The target was a putative restriction endonuclease domain-containing protein from Cyanobacteriota: MTTTQTRLFTVQEYHKMADLGILHPDERVELIEGQILKMAAKNPPHSAITKRTADTLRDLLTKKADIRVQEPIHIDNRSEPEPDIAVVKINSRDYIDRHPIPNDVFLVIEVADRTLNYDCNKKAALYADAGIPEYWVIDVKNEKVIVFREPKSKTYQHKSTQDKHTILNLTTFSDIYLEVDKIFP
The binder was a 66-residue minibinder, and this was its first template: MEEPLSLSELILQAFMKKGPSDDAFEAYYKFLKQMFEDDPDLTDEDIKEFLKEVRKEAEKLKEENQ

A model of the two together, with the target as the first chain:
Amino acid sequence: MTTTQTRLFTVQEYHKMADLGILHPDERVELIEGQILKMAAKNPPHSAITKRTADTLRDLLTKKADIRVQEPIHIDNRSEPEPDIAVVKINSRDYIDRHPIPNDVFLVIEVADRTLNYDCNKKAALYADAGIPEYWVIDVKNEKVIVFREPKSKTYQHKSTQDKHTILNLTTFSDIYLEVDKIFP
Amino acid sequence: MEEPLSLSELILQAFMKKGPSDDAFEAYYKFLKQMFEDDPDLTDEDIKEFLKEVRKEAEKLKEENQ
């Protein structure tokens, strides 16, 4: 049926498919603009950099923010991405009742091993349109951090690239500095 | 780079993984009926025929892989 090949899904339908086992837990998927997309396989460099980045941020942001690893953000009724790392507002109930929404999010980080172009273009547009104030793409192969700031519509107005010899500040936490070499083994 | 998954691919994978049982068929039918309740051109019979075709494909693929 043509309808079944082109139909866009809602977040509610996406969750129902998971409940029914139509989306199996072994399938690493995310919902982007009504499309269910299969996520890239994680390899050891991706996993190592994700862990180091999350651990570094947890140390730096103790009692200031929650660090979520590979957990959903509810952007709207058509998009529920699973970023590698999200830095979000502390929630007294630990988000037991709902996923974080864009207004809860200070920073999203994607770790790009084989997905650099996608993360810097399509994902950047998604997060900018959601109004997420800061977005990082960690370039695994080149050991760089690409920083996107100042979302307006579907574009971040500021983009810079930091190598592992630099110190990076966070927009929302201007007195917090991350040594970029700490995220690369 | 990420590839979209269609509804038919998702249902096929579900039949492959959980088995093409009548219980699975009925559960998926109820879900699809609700999903398409506002589509005036899709009947209950259309939804059942879709599921029968996907289940038949799953059965064929299981036999080819054994």

The site on the target combined a helix (Glu13, Lys16, Met17, Leu20), the strand Gln35 to Lys38, and the loops around Arg7 and Gly21 to His24. In the template, the binder's N-terminal loop ran beside that strand, with backbone hydrogen bonds from Glu3 to target Lys38 and from Leu5 to target Ile36. Helix 1 lay near the target's Gly21 to His24 loop, while helix 2 placed Phe31 on the target helix and Met35 beside target Arg7 and Phe9. Every structure here was a computer model, and whether a change helped or hurt binding was likewise computed, never tested at the bench.

The first variant carried three replacements: Ser8→Gln in helix 1, and Phe31→Gln and Phe36→Asn in helix 2. Predicted binding was greatly reduced, so the template stayed. Phe31 had covered target Glu13, Lys16, Met17, Leu20 and Ile22; Gln31 kept only Lys16 and Leu20. Asn36 merely grazed Arg7, where Phe36 had also covered Thr3. Residue 8 made slight contact either way. A likely reason is that smaller or polar side chains gave up nonpolar contact.

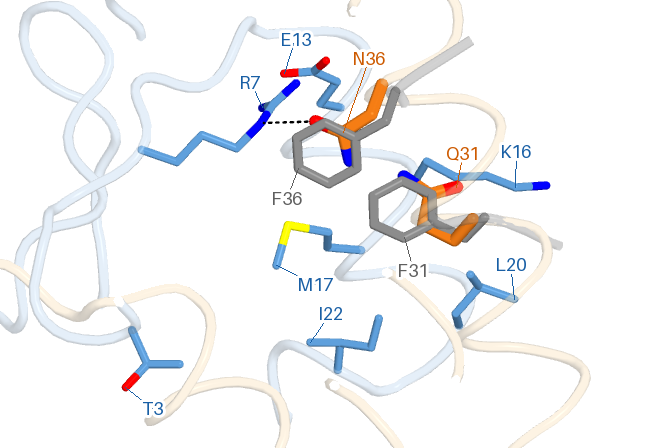
Binder replacements Phe31→Gln and Phe36→Asn near target Thr3, Arg7, Glu13, Lys16, Met17, Leu20 and Ile22, with the old side chains in gray, the new ones in orange and the target's residues in blue. In every panel, a dashed line is a polar contact in that particular model; only those that persist from model to model count as bonds in the text.

Next, Glu3→Phe in the N-terminal loop was paired with Phe50→Asn in helix 3. This variant ranked lower, and the template was kept. Residue 3 held its backbone hydrogen bond to target Lys38 in both versions. Phe50 had rested on target Met1 and Thr4, and Asn50 reached only Met1. The loss of nonpolar surface at position 50 may have contributed, though the pair was never separated.

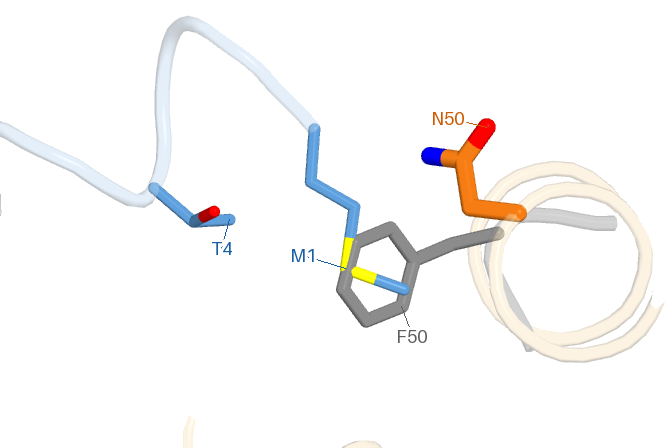
Binder replacement Phe50→Asn beside target Met1 and Thr4.

The third variant joined Gln13→Arg in helix 1 to Phe31→Ser in helix 2. It was expected to be a much weaker binder, and the template did not change. Arg13 formed a salt bridge with target Glu27 but also came close to the like-charged Lys38. Ser31 touched only Leu20 out of the five target residues under Phe31. The small, polar serine probably left much of that nonpolar patch uncovered, more than the new salt bridge could repay.

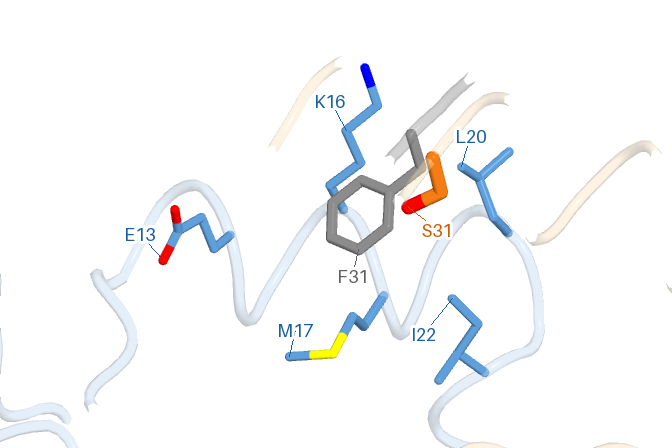
Binder replacement Phe31→Ser over target Glu13, Lys16, Met17, Leu20 and Ile22.

Two neighbours in helix 1 were then replaced together, Met16→Tyr and Lys17→Arg. Predicted binding was improved, and this variant became the template. Residue 16 had no lasting contact with the target before or after. Lys17 had lain against target His24; Arg17 did the same and added a side-chain hydrogen bond to the backbone of Gly21. That extra polar contact plausibly helped, but Tyr16 could not be ruled out as a contributor.

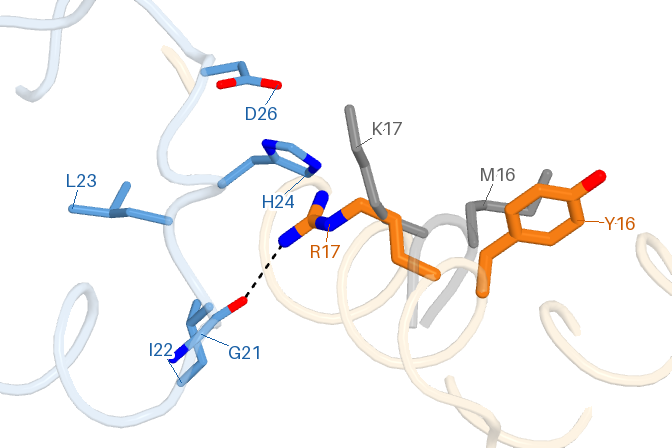
Binder replacements Met16→Tyr and Lys17→Arg near target Gly21, Ile22, Leu23, His24 and Asp26.

On the new template came Ser8→Arg and Arg17→Met in helix 1, with Met35→Gln in helix 2. The variant ranked far lower and was dropped. Ser8 lost its hydrogen bond to target Gln5, and Met17 kept His24 but not the bond to Gly21. Met35 had touched Arg7, Phe9 and Glu13 and made a backbone hydrogen bond to Arg7; Gln35 touched only Phe9. With contacts lost at all three positions, the most that can be inferred is a combined cost.

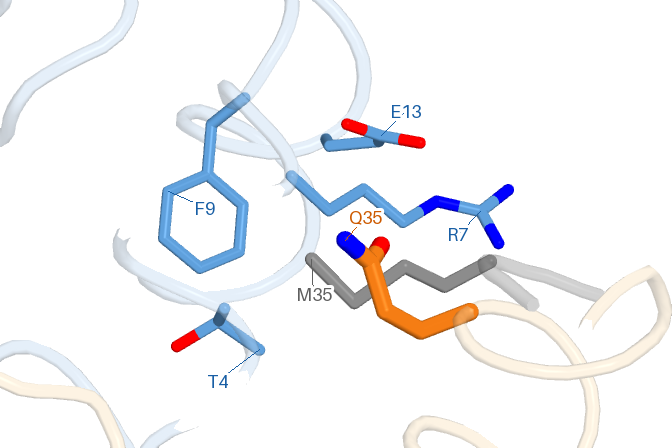
Binder replacement Met35→Gln near target Thr4, Arg7, Phe9 and Glu13.

Phe36→Tyr in helix 2 and Phe50→Tyr in helix 3 were tried as a pair. Predicted binding was essentially unchanged, and the template stayed in place. Tyr36 still covered target Thr4 and Arg7, exchanging Thr3 for Met1. Tyr50 kept Met1 but lost Thr4. Tyrosine is aromatic and close to phenylalanine in size, which may be why the swap was tolerated.

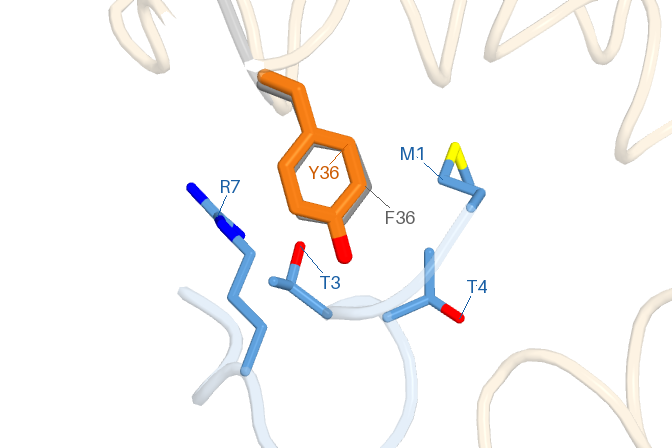
Binder replacement Phe36→Tyr near target Met1, Thr3, Thr4 and Arg7.

Two leucines were enlarged in the following variant: Leu5→Phe in the N-terminal loop and Leu7→Phe at the start of helix 1. It was expected to be a far weaker binder, so the template was retained. Oddly, the contacts grew. Phe5 kept its backbone bond to target Ile36 and added Val29 and Lys38, while Phe7 added Met17 to Thr4 and Phe9. The contacts do not explain the drop; the added bulk may have fitted poorly.

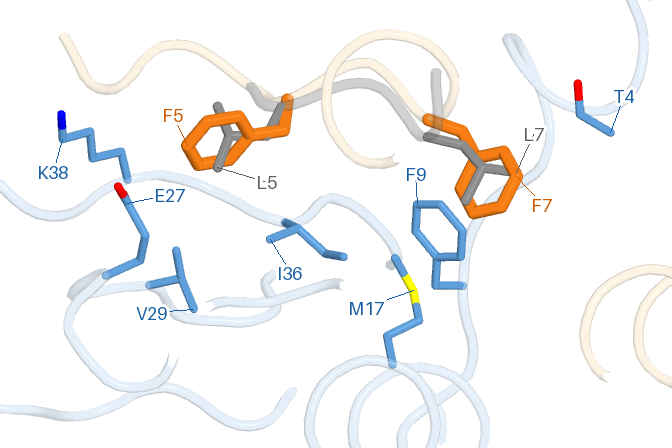
Binder replacements Leu5→Phe and Leu7→Phe near target Thr4, Phe9, Met17, Glu27, Val29, Ile36 and Lys38.

Glu2→Met in the loop and Ser8→Ile in helix 1 came next. The variant ranked level with the template, which was not replaced. Glu2 had sat near the like-charged target Glu30 while touching Leu37, Lys38 and Tyr118; Met2 removed that charge and touched Leu37, Thr115 and Tyr118. Ile8 gave up the hydrogen bond to Gln5 but lay against Thr2 and Gln5. Gains and losses may simply have balanced.

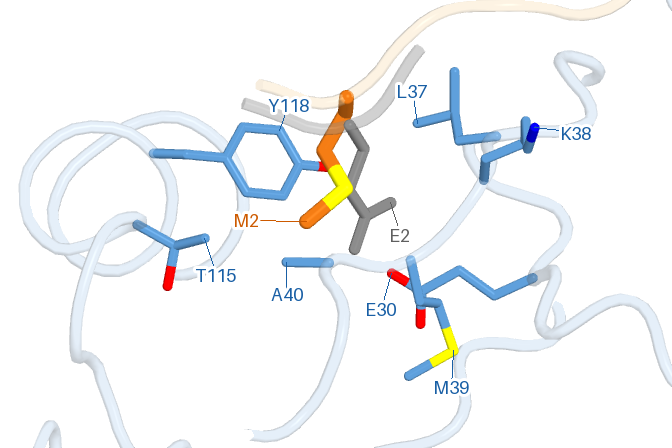
Binder replacement Glu2→Met near target Glu30, Leu37, Lys38, Met39, Ala40, Thr115 and Tyr118.

Helix 2 then received Tyr28→Met and Phe31→Tyr. Predicted binding fell sharply, and the template was kept. Met28 scarcely met target Ile22, which Tyr28 had covered. Tyr31 held on to Leu20 and Ile22 but lost Glu13, Lys16 and Met17. Nearby, the unaltered Met35 lost its contacts with Arg7 and Phe9. The added polar hydroxyl at position 31 may have suited this nonpolar patch badly, though Met28 could have shared the blame.

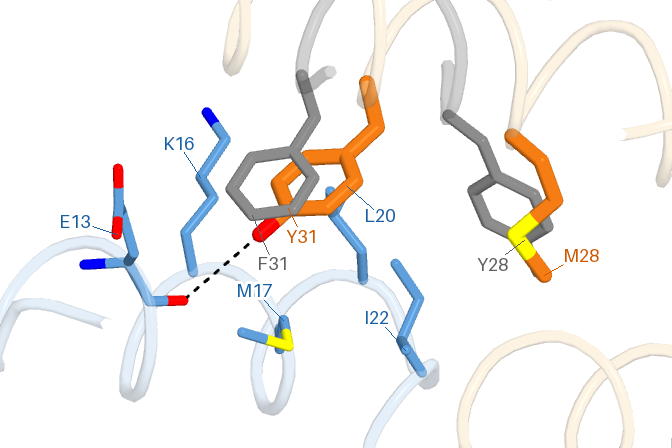
Binder replacements Tyr28→Met and Phe31→Tyr near target Glu13, Lys16, Met17, Leu20 and Ile22.

Phe31→Tyr appeared again, this time with Asp46→Val in helix 3. Once more the variant ranked far below the template and was not carried forward. Here Tyr31 still covered Lys16, Met17, Leu20 and Ile22, and its side chain hydrogen-bonded to the backbone of Glu13. Residue 46 only brushed target Met1 in both versions. The contacts alone do not account for so large a drop; a cost for burying the hydroxyl is one possibility.

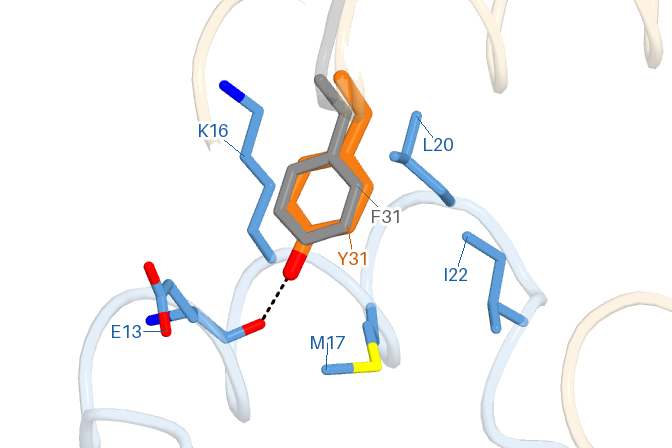
Binder replacement Phe31→Tyr near target Glu13, Lys16, Met17, Leu20 and Ile22.

Two loop residues were replaced next, Pro4→Val and Leu42→Ile. The variant was expected to be a stronger binder and became the template. Pro4 had touched target Leu37; Val4 touched Leu37 and Gln35. Ile42 lay against target Met1 just as Leu42 had. The wider nonpolar contact at position 4 offers a modest explanation, although the two replacements were never tested apart.

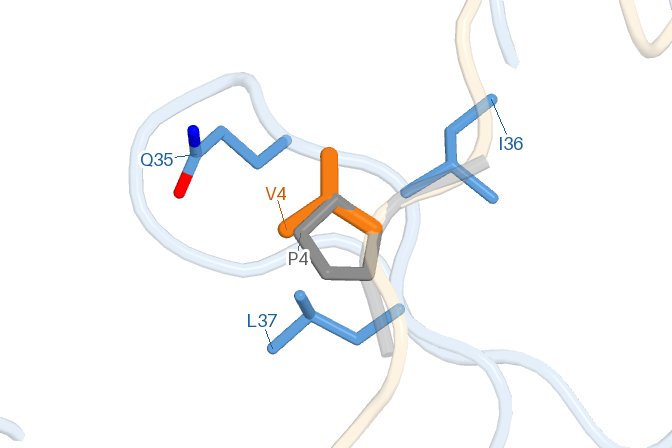
Binder replacement Pro4→Val near target Gln35, Ile36 and Leu37.

From that template, Val4→Arg in the loop was combined with Phe31→Ile and Met35→Glu in helix 2. Predicted binding was greatly reduced, and the template survived. The model gave no placement reliable enough to read new contacts from. What had been at stake was Val4 on Gln35 and Leu37, Phe31 on its five-residue patch, and Met35 beside Arg7, Phe9 and Glu13. Putting charge at two nonpolar contact positions probably hurt, but the share of each replacement is unknown.

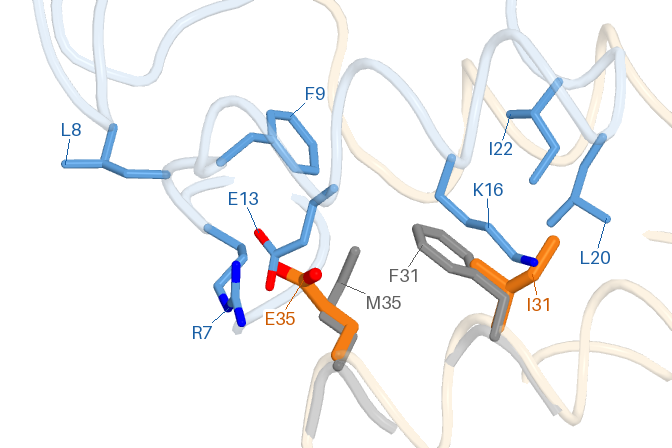
Binder replacements Phe31→Ile and Met35→Glu, laid onto the earlier design's pose, near target Arg7, Leu8, Phe9, Glu13, Lys16, Leu20 and Ile22.

Another triple followed: Glu3→Phe in the loop, with Leu7→Met and Arg17→Leu in helix 1. It ranked far lower, leaving the template as it was. Phe3 kept the backbone bond to Lys38. Met7 lost the backbone bond to target Thr4 and exchanged contact with Thr4 for Met17. Leu17 still touched His24 but, having no polar group, could not replace arginine's hydrogen bond to Gly21. Those lost bonds probably mattered, in unknown proportion.

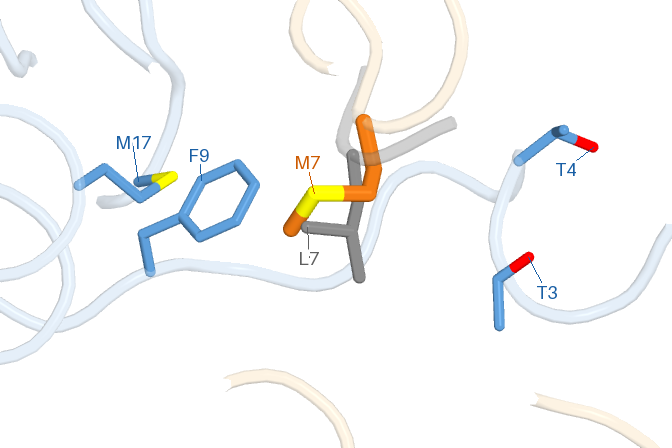
Binder replacement Leu7→Met near target Thr3, Thr4, Phe9 and Met17.

The next variant held Glu3→Lys in the loop, and Gln13→Ser and Lys18→Leu in helix 1. Predicted binding was improved, so it took over as the template. Lys3 preserved the backbone bond to target Lys38, though its side chain no longer rested there. Ser13 just met His24, where Gln13 had made no lasting contact. Leu18 stayed against Gly21 but lost the side-chain bond to the backbone of Leu20. These contacts do not explain the gain.

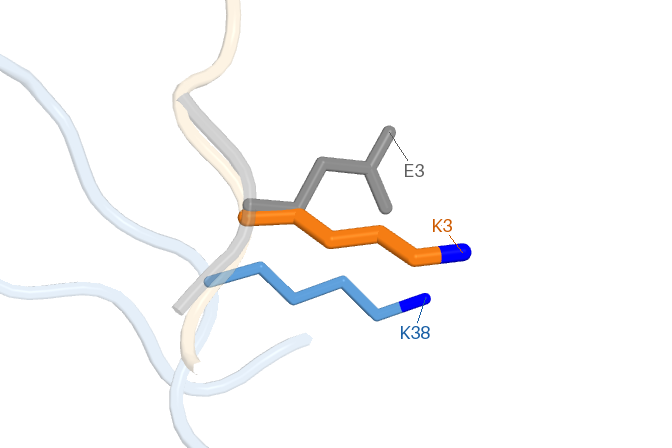
Binder replacement Glu3→Lys beside target Lys38.

Arg17→Lys in helix 1 was then joined with Phe50→Lys in helix 3. The variant was expected to be a weaker binder, and the template remained. Lys17 kept His24 and gained a salt bridge with target Glu27, but lost arginine's hydrogen bonds to the backbone of Gly21 and Ile22. Lys50 touched Met1 instead of Thr4. Replacing an aromatic ring with a charged chain may also have cost something, and the two effects could not be separated.

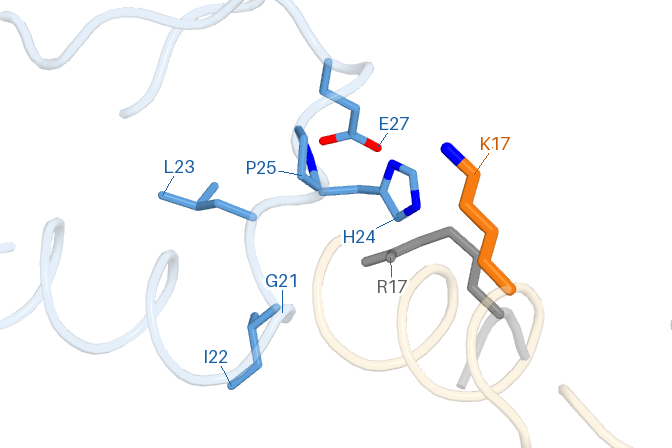
Binder replacement Arg17→Lys near target Gly21, Ile22, Leu23, His24, Pro25 and Glu27.

That left the variant with Lys3, Ser13 and Leu18 as the best overall. It ranked far above the starting design, and the model was confident in its interface. Its sequence was: MEKVLSLSELILSAFYRLGPSDDAFEAYYKFLKQMFEDDPDITDEDIKEFLKEVRKEAEKLKEENQ

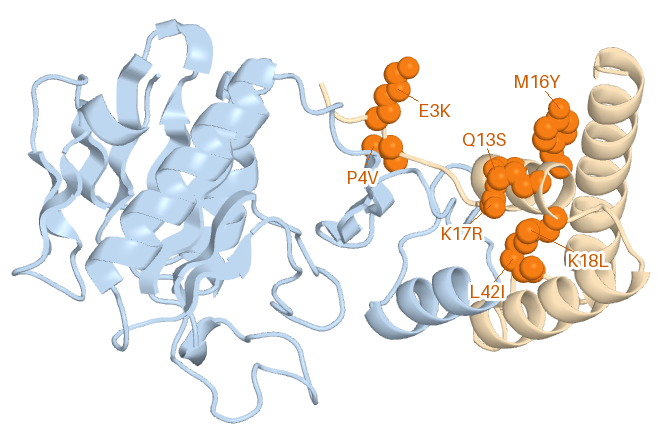
The whole final complex, with the target in pale blue, the binder in pale orange and the side chains that differ from the start as orange spheres.

What, then, did this target want from a binder? The predictions most consistently favoured phenylalanine at position 31, over target Glu13, Lys16, Met17, Leu20 and Ile22. Gln, Ser, Tyr and Ile all appeared there in much weaker variants, always with other replacements, so a large, fully nonpolar aromatic was the safest choice. Nearby, Met35 looked worth keeping beside Arg7 and Phe9; Gln and Glu fared badly there, again in company.

At position 17, arginine was favoured for reaching the backbone of Gly21 and Ile22 while covering His24. Variants with Met, Leu or Lys there all ranked lower, even though Lys found a salt bridge. In the N-terminal loop, the backbone pairing with Ile36 and Lys38 was worth preserving, with a modest nonpolar residue such as Val at position 4. Leu5 and Leu7 were best left alone, since enlarging both went badly and Leu7→Met sat in another weak variant.

Positions 36 and 50 accepted Tyr together, whereas Asn at either, or Lys at 50, came with lower ranks. The main things to avoid were polar or charged side chains on the nonpolar patches, and extra bulk added merely to gain contacts. Since every variant combined replacements, these remained leanings of the predictions rather than proven rules.